User: The target is the transcription elongation factor GreA from Candidatus Berkelbacteria, or possibly one domain of it. The binder has 93 residues.

Target sequence: MMEEIILTDSGREKLEAELVKLKNEDLKEVAEQIKSARELGDLSENADYHQAREKQAFIAGKIAEIEYKLSHGRMADKKGGGGVVAIGSHVILKSTDGEEEYDIVGATEADPLAGKISVSSPIAKAIMGHKSGDKVEVETPAGEQKFKIKKIT

Starting binder: GKEKIIDEFLSEEKGVSEEEKEFIKSAALKMIEKFGIDEEKLEKIAERARKSKSKNKLALFLLIIMLFPEADTEFFKELYREYLEFREKLAKQ

Predicted complex (target, then binder):
Amino acid sequence: MMEEIILTDSGREKLEAELVKLKNEDLKEVAEQIKSARELGDLSENADYHQAREKQAFIAGKIAEIEYKLSHGRMADKKGGGGVVAIGSHVILKSTDGEEEYDIVGATEADPLAGKISVSSPIAKAIMGHKSGDKVEVETPAGEQKFKIKKIT
Amino acid sequence: GKEKIIDEFLSEEKGVSEEEKEFIKSAALKMIEKFGIDEEKLEKIAERARKSKSKNKLALFLLIIMLFPEADTEFFKELYREYLEFREKLAKQ
Repeated sequence: MMEEIILTDSGREKLEAELVKLKNEDLKEVAEQIKSARELGDLSENADYHQAREKQAFIAGKIAEIEYKLSHGRMADKKGGGGVVAIGSHVILKSTDGEEEYDIVGATEADPLAGKISVSSPIAKAIMGHKSGDKVEVETPAGEQKFKIKKIT
Repeated sequence: GKEKIIDEFLSEEKGVSEEEKEFIKSAALKMIEKFGIDEEKLEKIAERARKSKSKNKLALFLLIIMLFPEADTEFFKELYREYLEFREKLAKQ
């Protein structure tokens, strides 16, 4: 089952940058290719023209997809610096063993080796909605791991 | 292999009985199998845990494994239930 589109600040920035490139570079490039092919003759039989039109359609579809995501994607509600852990937060967790940093992301963006943890993970569930200074526990097969939320950004 | 990586972390633990080490190893292997963590990926997890400033590398190693995207709530509940049963068994000794 596909999940709802959830955007973080960085995810939105990546989409916006891609959109700018498609509109300002790729679309302009293919428009020049179409113009050049038109200058060579009969458009109905021109393979370069037809390839450029197919590329244009692909780029337009990509733009529409990105615009849809930006318009209908649900932003993470609160920024972490606003007081509570939410999607898009960067958190510093402190335990008796030291500190660890995580970015809270949607499931499709999760990358535990890079410190990007899914909102559905046990540690994210334990800290979600909590504020700086709060203590949480995570149940593990080696016992309960206790953390204090040191900082939310 | 995978067991050797886990054994290296366990050998560094003090104050943990051999029964506890075997339980932890079994639980780690179950998670590794469930989440499809191959040896290469497990080596990367171990490297991250060892590079951390954390004083408890084993706990961090296990925590990173638990962060993998197949966060199956029922699987983790069952693992925790097994932990509680193990602790109850130790208390009877």

What is the site like?

Expert: It spans strands, loops and a short stretch of helix. The target offers nonpolar side chains such as Pro112, Leu113, Pro122, Ile123, Pro141 and Phe147, along with charged ones such as Asp97, Glu100 and Lys125. All structures and outcomes here are computed, not measured.

User: Could changing binder Lys55 to Arg and Ala59 to Tyr cost some grip on the target?

Expert: Yes, the predicted grip loosens. Lys55 rests against target Asp97 and shares a backbone hydrogen bond with it, while Ala59 grazes target Gln145. The variant has no reliable placement. Tyrosine may be too bulky here, but the two changes can't be separated. The starting design remains the incumbent, the best so far.

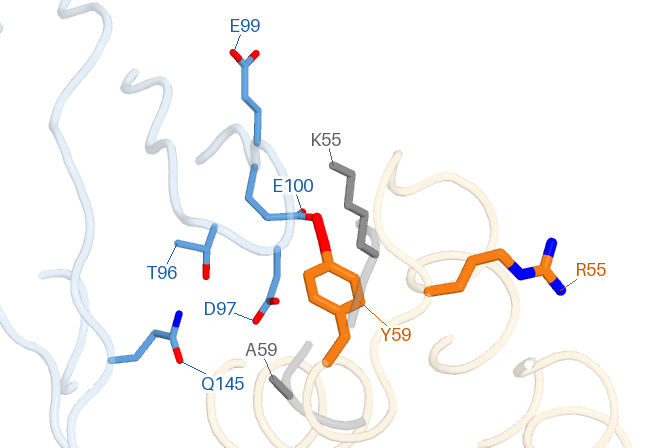
Lys55 to Arg and Ala59 to Tyr near target Asp97 and Gln145, with old side chains gray, new ones orange and target residues blue. Here and below, any dashes link polar atoms that lie close in one sampled model; the text goes by what most predictions agree on, which may be fewer bonds.

User: Do Asn56 to Leu and Leu63 to Asp reduce binding?

Expert: Yes, they reduce predicted binding, and the binder's position becomes uncertain. Asn56 lies against target Asp97, and Leu63 against target Ile123 and Phe147. Burying a charge among those nonpolar groups is the likelier problem, though it isn't tested alone. Both changes are dropped.

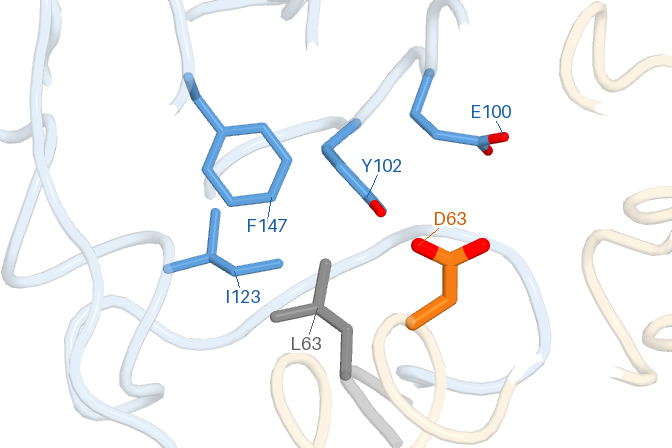
Leu63 to Asp near target Tyr102, Ile123 and Phe147.

User: What happens to binding when the binder carries Lys44 to Arg?

Expert: Predicted binding stays about level. Both side chains are long and positive, and both lean on target Leu113, probably through their hydrocarbon stems. The incumbent keeps Lys44.

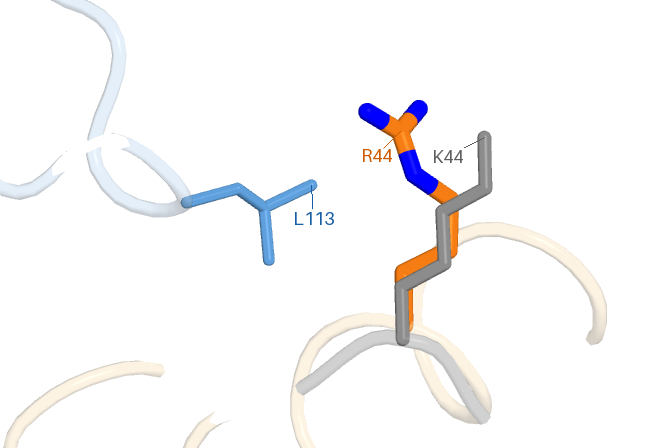
Lys44 to Arg beside target Leu113.

User: Should Ile45 to Arg and Ala59 to Tyr go into the affinity-maturation round?

Expert: No, they seem to undermine predicted binding, and no dependable complex emerges. Ile45 makes a hydrophobic contact with target Leu113, which a charged residue may serve less well. Tyr59 has now appeared in both this pair and an earlier losing one, making it a suspect too.

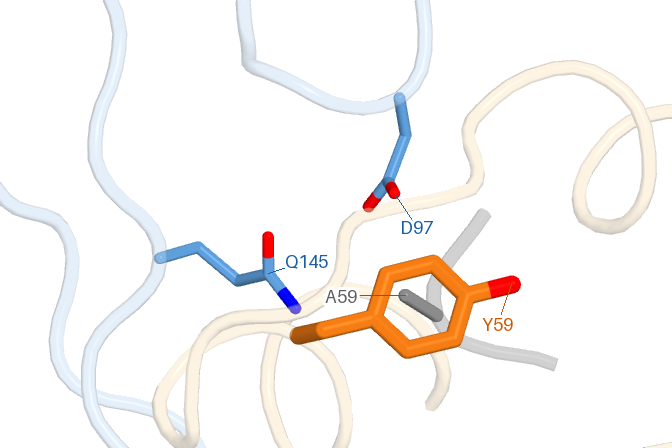
Ala59 to Tyr near target Asp97 and Gln145, with the variant laid onto the earlier design's pose.

User: With Lys55 to Glu and Asn56 to Gly, would binding get stronger?

Expert: No, it is predicted to weaken, again without a trustworthy placement. Both original residues touch target Asp97. Glutamate could repel that aspartate, while glycine removes a side chain and may loosen the binder's loop. The incumbent stands.

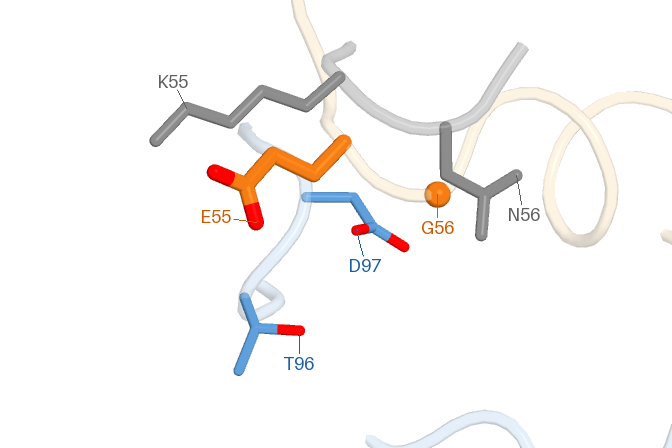
Lys55 to Glu and Asn56 to Gly near target Thr96 and Asp97, with the variant laid onto the earlier design's pose.

User: Could Leu67 to Ala and Tyr83 to Trp cost the binder some grip?

Expert: No, the predicted grip tightens greatly, and this becomes the incumbent. Ala67 keeps the leucine's contacts with target Pro112 and Ile117 but gives up Tyr102 and Ile123. Where Tyr83 covers target Pro141, Ala142 and Gly143, the broader Trp83 lies along Glu139, Thr140 and Pro141.

Binder Ile24 and Leu62 also reach target Pro141, and binder Ala59 meets target Gln145, although binder Tyr80 loses its hydrogen bond to target Glu144. The pair may let the binder settle more closely around Pro141.

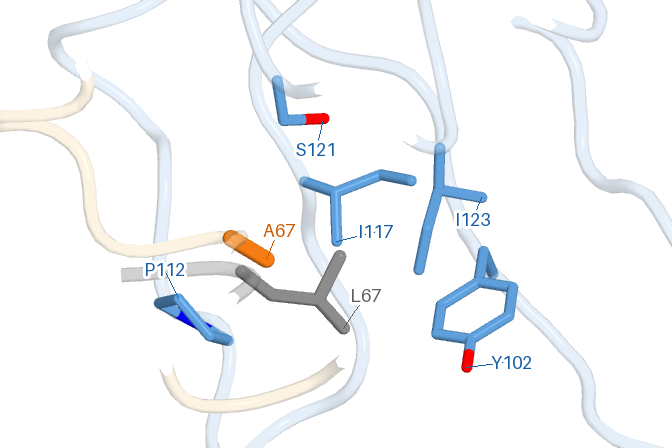
Leu67 to Ala near target Tyr102, Pro112, Ile117 and Ile123.

User: Do Leu62 to Trp and Phe76 to Ile reduce binding?

Expert: Yes, predicted binding falls sharply, and the binder docks differently. Leu62 and Phe76 normally cover target Pro141 and Ala142, and Pro122, respectively. Now Trp62 only brushes target Glu54, and Ile76 sits on target Ala57 and Ala60. Enlarging one side chain while shrinking the other probably spoils the original fit, so neither is kept.

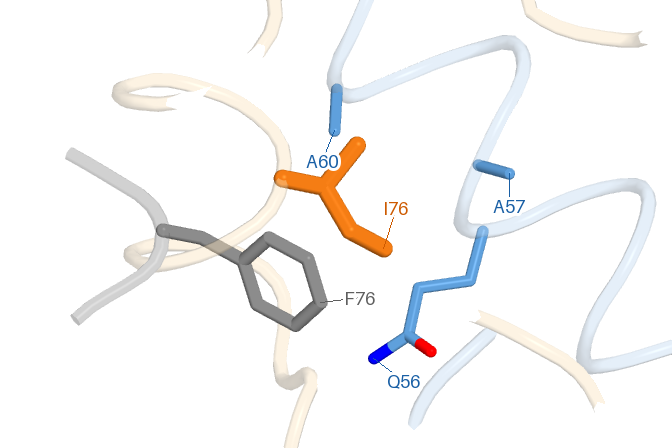
Phe76 to Ile near target Gln56, Ala57 and Ala60, with the old binder laid onto the new pose.

User: What happens to binding with Met31 to Ile and Leu63 to Phe?

Expert: It is predicted to deteriorate badly, so the incumbent stays. Ile31 loses the methionine's contact with target Pro141. Phe63 retains the leucine's target partners, Ile123, Val138, Thr140 and Phe147, and adds Gln145, while binder Asn56 gains a hydrogen bond to target Asp97. The ring may crowd this pocket, or the branched isoleucine may fit poorly.

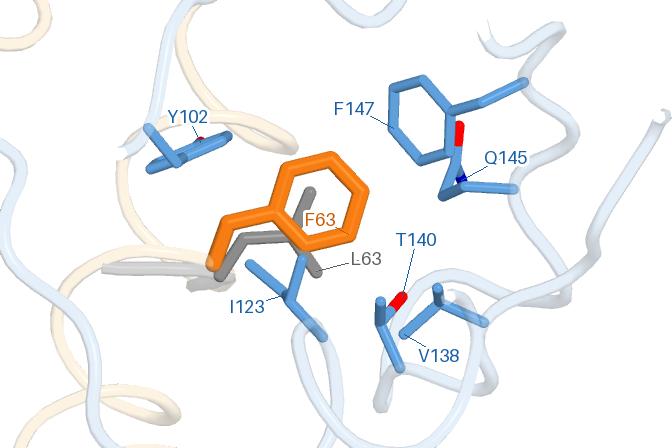
Leu63 to Phe among target Ile123, Val138, Thr140, Gln145 and Phe147.

User: Should Ile24 to Phe go into the maturation round?

Expert: No, it severely undermines predicted binding. Ile24 touches target Pro141 and Ala142, but Phe24 keeps only Ala142. Binder Leu62 also leaves Pro141, and binder Trp83 leaves target Glu139 and Thr140. New contacts from binder Leu79 to target Pro141 and binder Tyr80 to target Glu144 don't compensate. The larger ring seems to disturb the whole cluster around this loop.

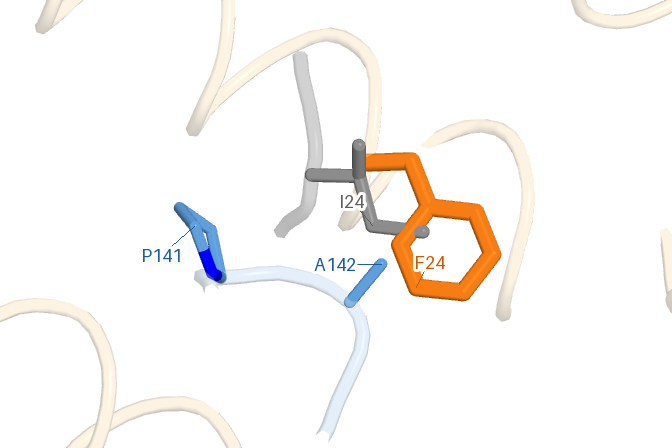
Ile24 to Phe beside target Pro141 and Ala142.

User: If the binder carried Trp83 to Tyr, would binding get stronger?

Expert: No, it would be expected to weaken. Tyr83 touches target Pro141 and Gly143 but misses Glu139 and Thr140, and binder Ile24 and Leu62 slip off Pro141. This lone reversal shows that tryptophan contributes to the earlier gain, perhaps by also positioning its neighbors. Trp83 stays.

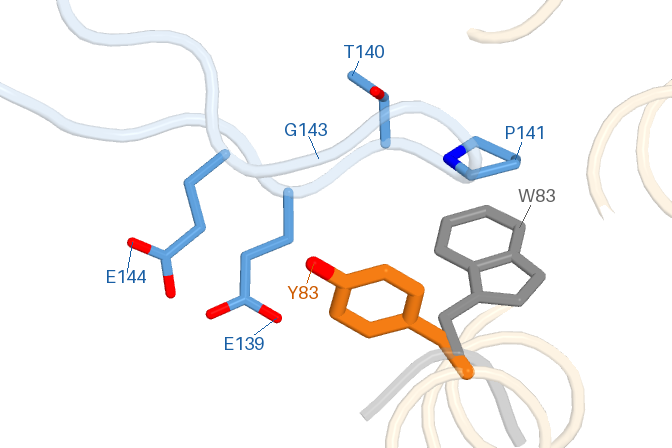
Trp83 to Tyr near target Glu139, Thr140, Pro141 and Gly143, with the old binder laid onto the new pose.

User: Could Ala67 to Glu and Trp83 to Tyr cost the binder some grip?

Expert: Yes, the predicted grip loosens drastically, no placement is convincing, and the pair is dropped. Tyr83 alone does less harm, which points to Glu67 for the rest. Ala67 faces target Pro112 and Ile117, nonpolar surroundings that probably can't accommodate a carboxylate.

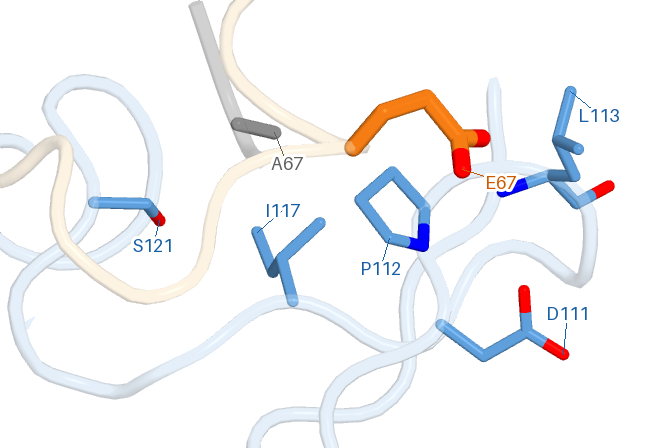
Ala67 to Glu near target Asp111, Pro112 and Ile117, with the variant laid onto the earlier design's pose.

User: Does Pro69 to Ala reduce binding?

Expert: No, it increases predicted binding, giving a new incumbent. Pro69 only skims target Ala107, Ala110 and Pro112, whereas Ala69 sits against target Pro122. Binder Ala71 joins it there and forms a backbone hydrogen bond with target Ser120, and binder Asp72 makes a salt bridge with target Lys125.

Removing proline's ring probably frees the loop to take this shape. That apparently outweighs losing binder Arg48's salt bridge to target Glu100 and the contacts of binder Met31 and Met66 with target Pro141 and Pro122, respectively.

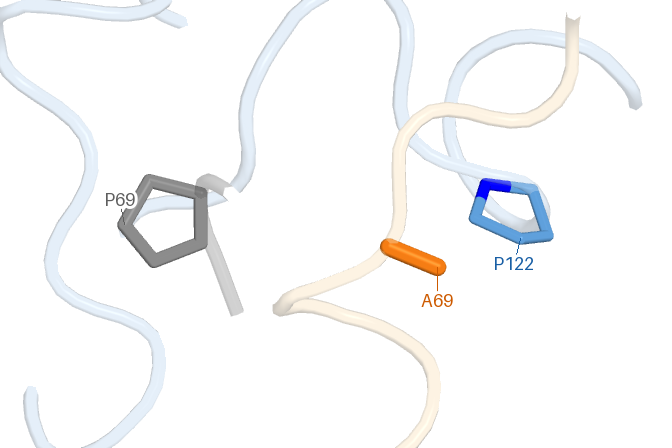
Pro69 to Ala beside target Pro122, with the old binder laid onto the new pose.

User: What happens to binding with Glu20 to Ile and Lys55 to Tyr?

Expert: It is predicted to deteriorate steeply, and both are discarded. Ile20 loses the glutamate's faint contact with target Ala142. Tyr55 still touches target Asp97, but without the backbone hydrogen bond or a positive charge. Binder Arg48 regains its salt bridge, yet binder Asp72 loses its own, Ala71 leaves target Pro122, and Trp83 leaves target Glu139. The disturbance appears to spread well beyond the changed positions.

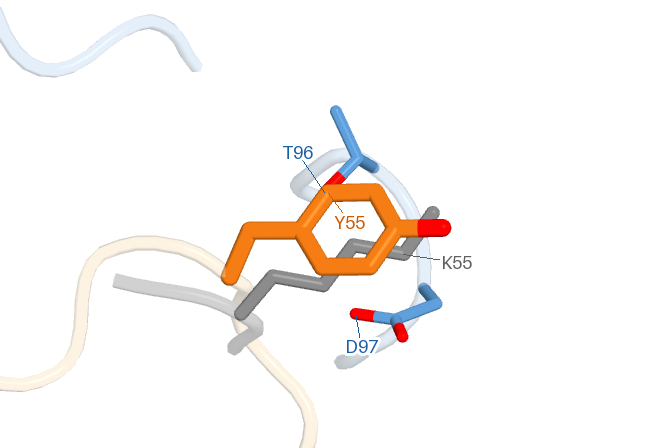
Lys55 to Tyr near target Thr96 and Asp97, with the old binder laid onto the new pose.

User: Should Phe35 to Leu and Glu70 to Asp go into the maturation round?

Expert: Yes, they seem to boost predicted binding, and both join the incumbent. Position 35 has no lasting target contact either way, and position 70 just grazes target Ser120 before and after, so their own contacts don't explain the gain. Elsewhere, binder Arg48 gains a hydrogen bond to the backbone of target Leu113, binder Met66 returns to target Pro122, and binder Ile64 leaves target Pro112.

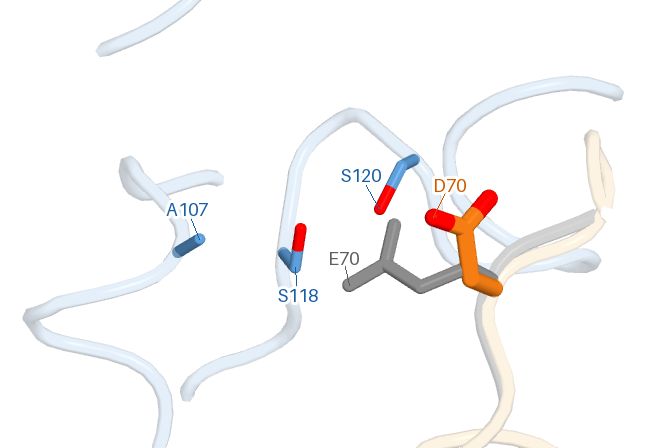
Glu70 to Asp near target Ala107, Ser118 and Ser120.

User: With Lys55 to Arg and Leu63 to Tyr, would binding get stronger?

Expert: No, it is predicted to weaken, so the incumbent holds. Arg55 keeps the links to target Asp97 and adds a hydrogen bond to the backbone of target Thr96. Tyr63 hydrogen-bonds to target Gln145 but loses target Val138, and binder Ala59 comes off Gln145. As with phenylalanine, the ring may fit worse than leucine, though Arg55 could share the blame.

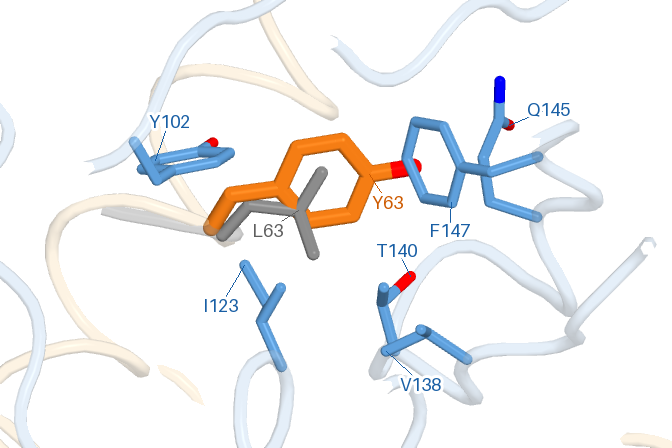
Leu63 to Tyr among target Ile123, Val138, Thr140, Gln145 and Phe147.

User: Could Asn56 to Trp cost the binder some grip?

Expert: Yes, the predicted grip loosens, and Asn56 stays. Trp56 still touches target Asp97 and also reaches Gln145, so lost contact is no explanation. A small polar residue may simply suit this loop and its acidic partner better.

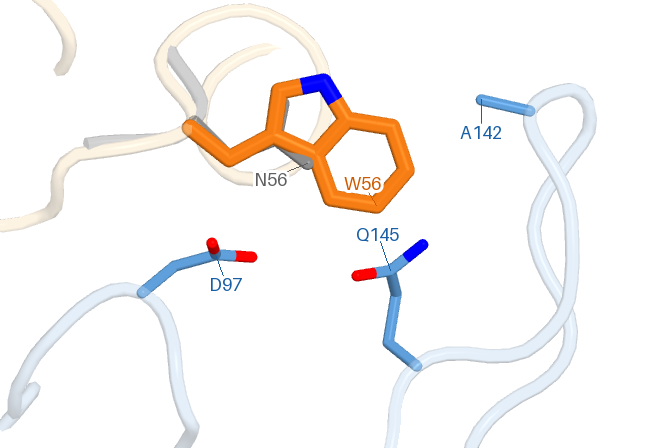
Asn56 to Trp near target Asp97, Ala142 and Gln145.

User: Do Ala69 to Pro and Trp83 to Tyr reduce binding?

Expert: Yes, they greatly reduce predicted binding, and the incumbent is unchanged. Pro69 trades target Pro122 for Ala110. Tyr83 shifts from target Glu139 and Thr140 toward Ala142 and Gly143, while binder Ile24 and Leu62 lose target Pro141. Binder Arg48's salt bridge returns but doesn't make up for this. The result agrees with the earlier single changes at both positions.

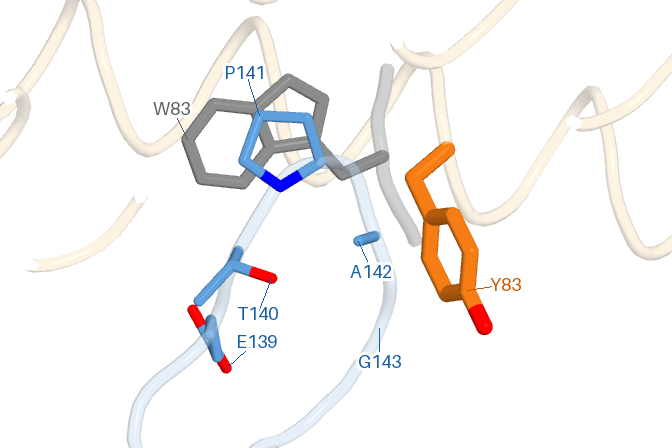
Trp83 to Tyr near target Glu139, Thr140, Pro141, Ala142 and Gly143.

User: Which design is best overall?

Expert: The one carrying Phe35 to Leu, Leu67 to Ala, Pro69 to Ala, Glu70 to Asp and Tyr83 to Trp. It is predicted to bind far better than the start, with a confidently modelled interface.

Its sequence: GKEKIIDEFLSEEKGVSEEEKEFIKSAALKMIEKLGIDEEKLEKIAERARKSKSKNKLALFLLIIMAFADADTEFFKELYREWLEFREKLAKQ

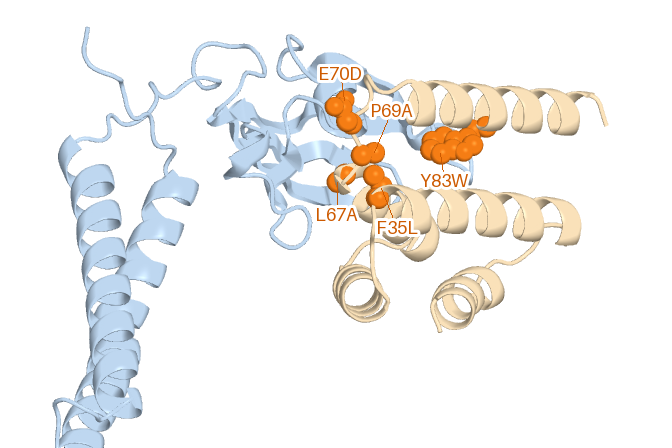
The whole final complex, with the target pale blue, the binder pale orange and side chains that differ from the start as orange spheres.

User: What does this target want from a binder?

Expert: The predictions favor a fitted nonpolar cluster around target Pro141, built from binder Ile24, Ala27, Met31, Leu62 and Trp83. Single changes support tryptophan over tyrosine at 83 and isoleucine over phenylalanine at 24.

They also favor alanine over proline at binder position 69, which brings that loop to target Ser120, Pro122 and Lys125. Binder Met66 and Phe76 help cover Pro122.

On evidence from paired changes, binder position 63 suits leucine against target Ile123 and Phe147, and 67 suits alanine against target Pro112. At the edges, binder Lys55 and Asn56 meet target Asp97, and position 44 accepts lysine or arginine against target Leu113.

The predictions argue against acidic residues at binder positions 63 and 67, and against large rings at 24, 56 and probably 59, 62 and 63. Extra contacts or hydrogen bonds alone don't ensure better predicted binding, and fit around the target's prolines appears to matter more.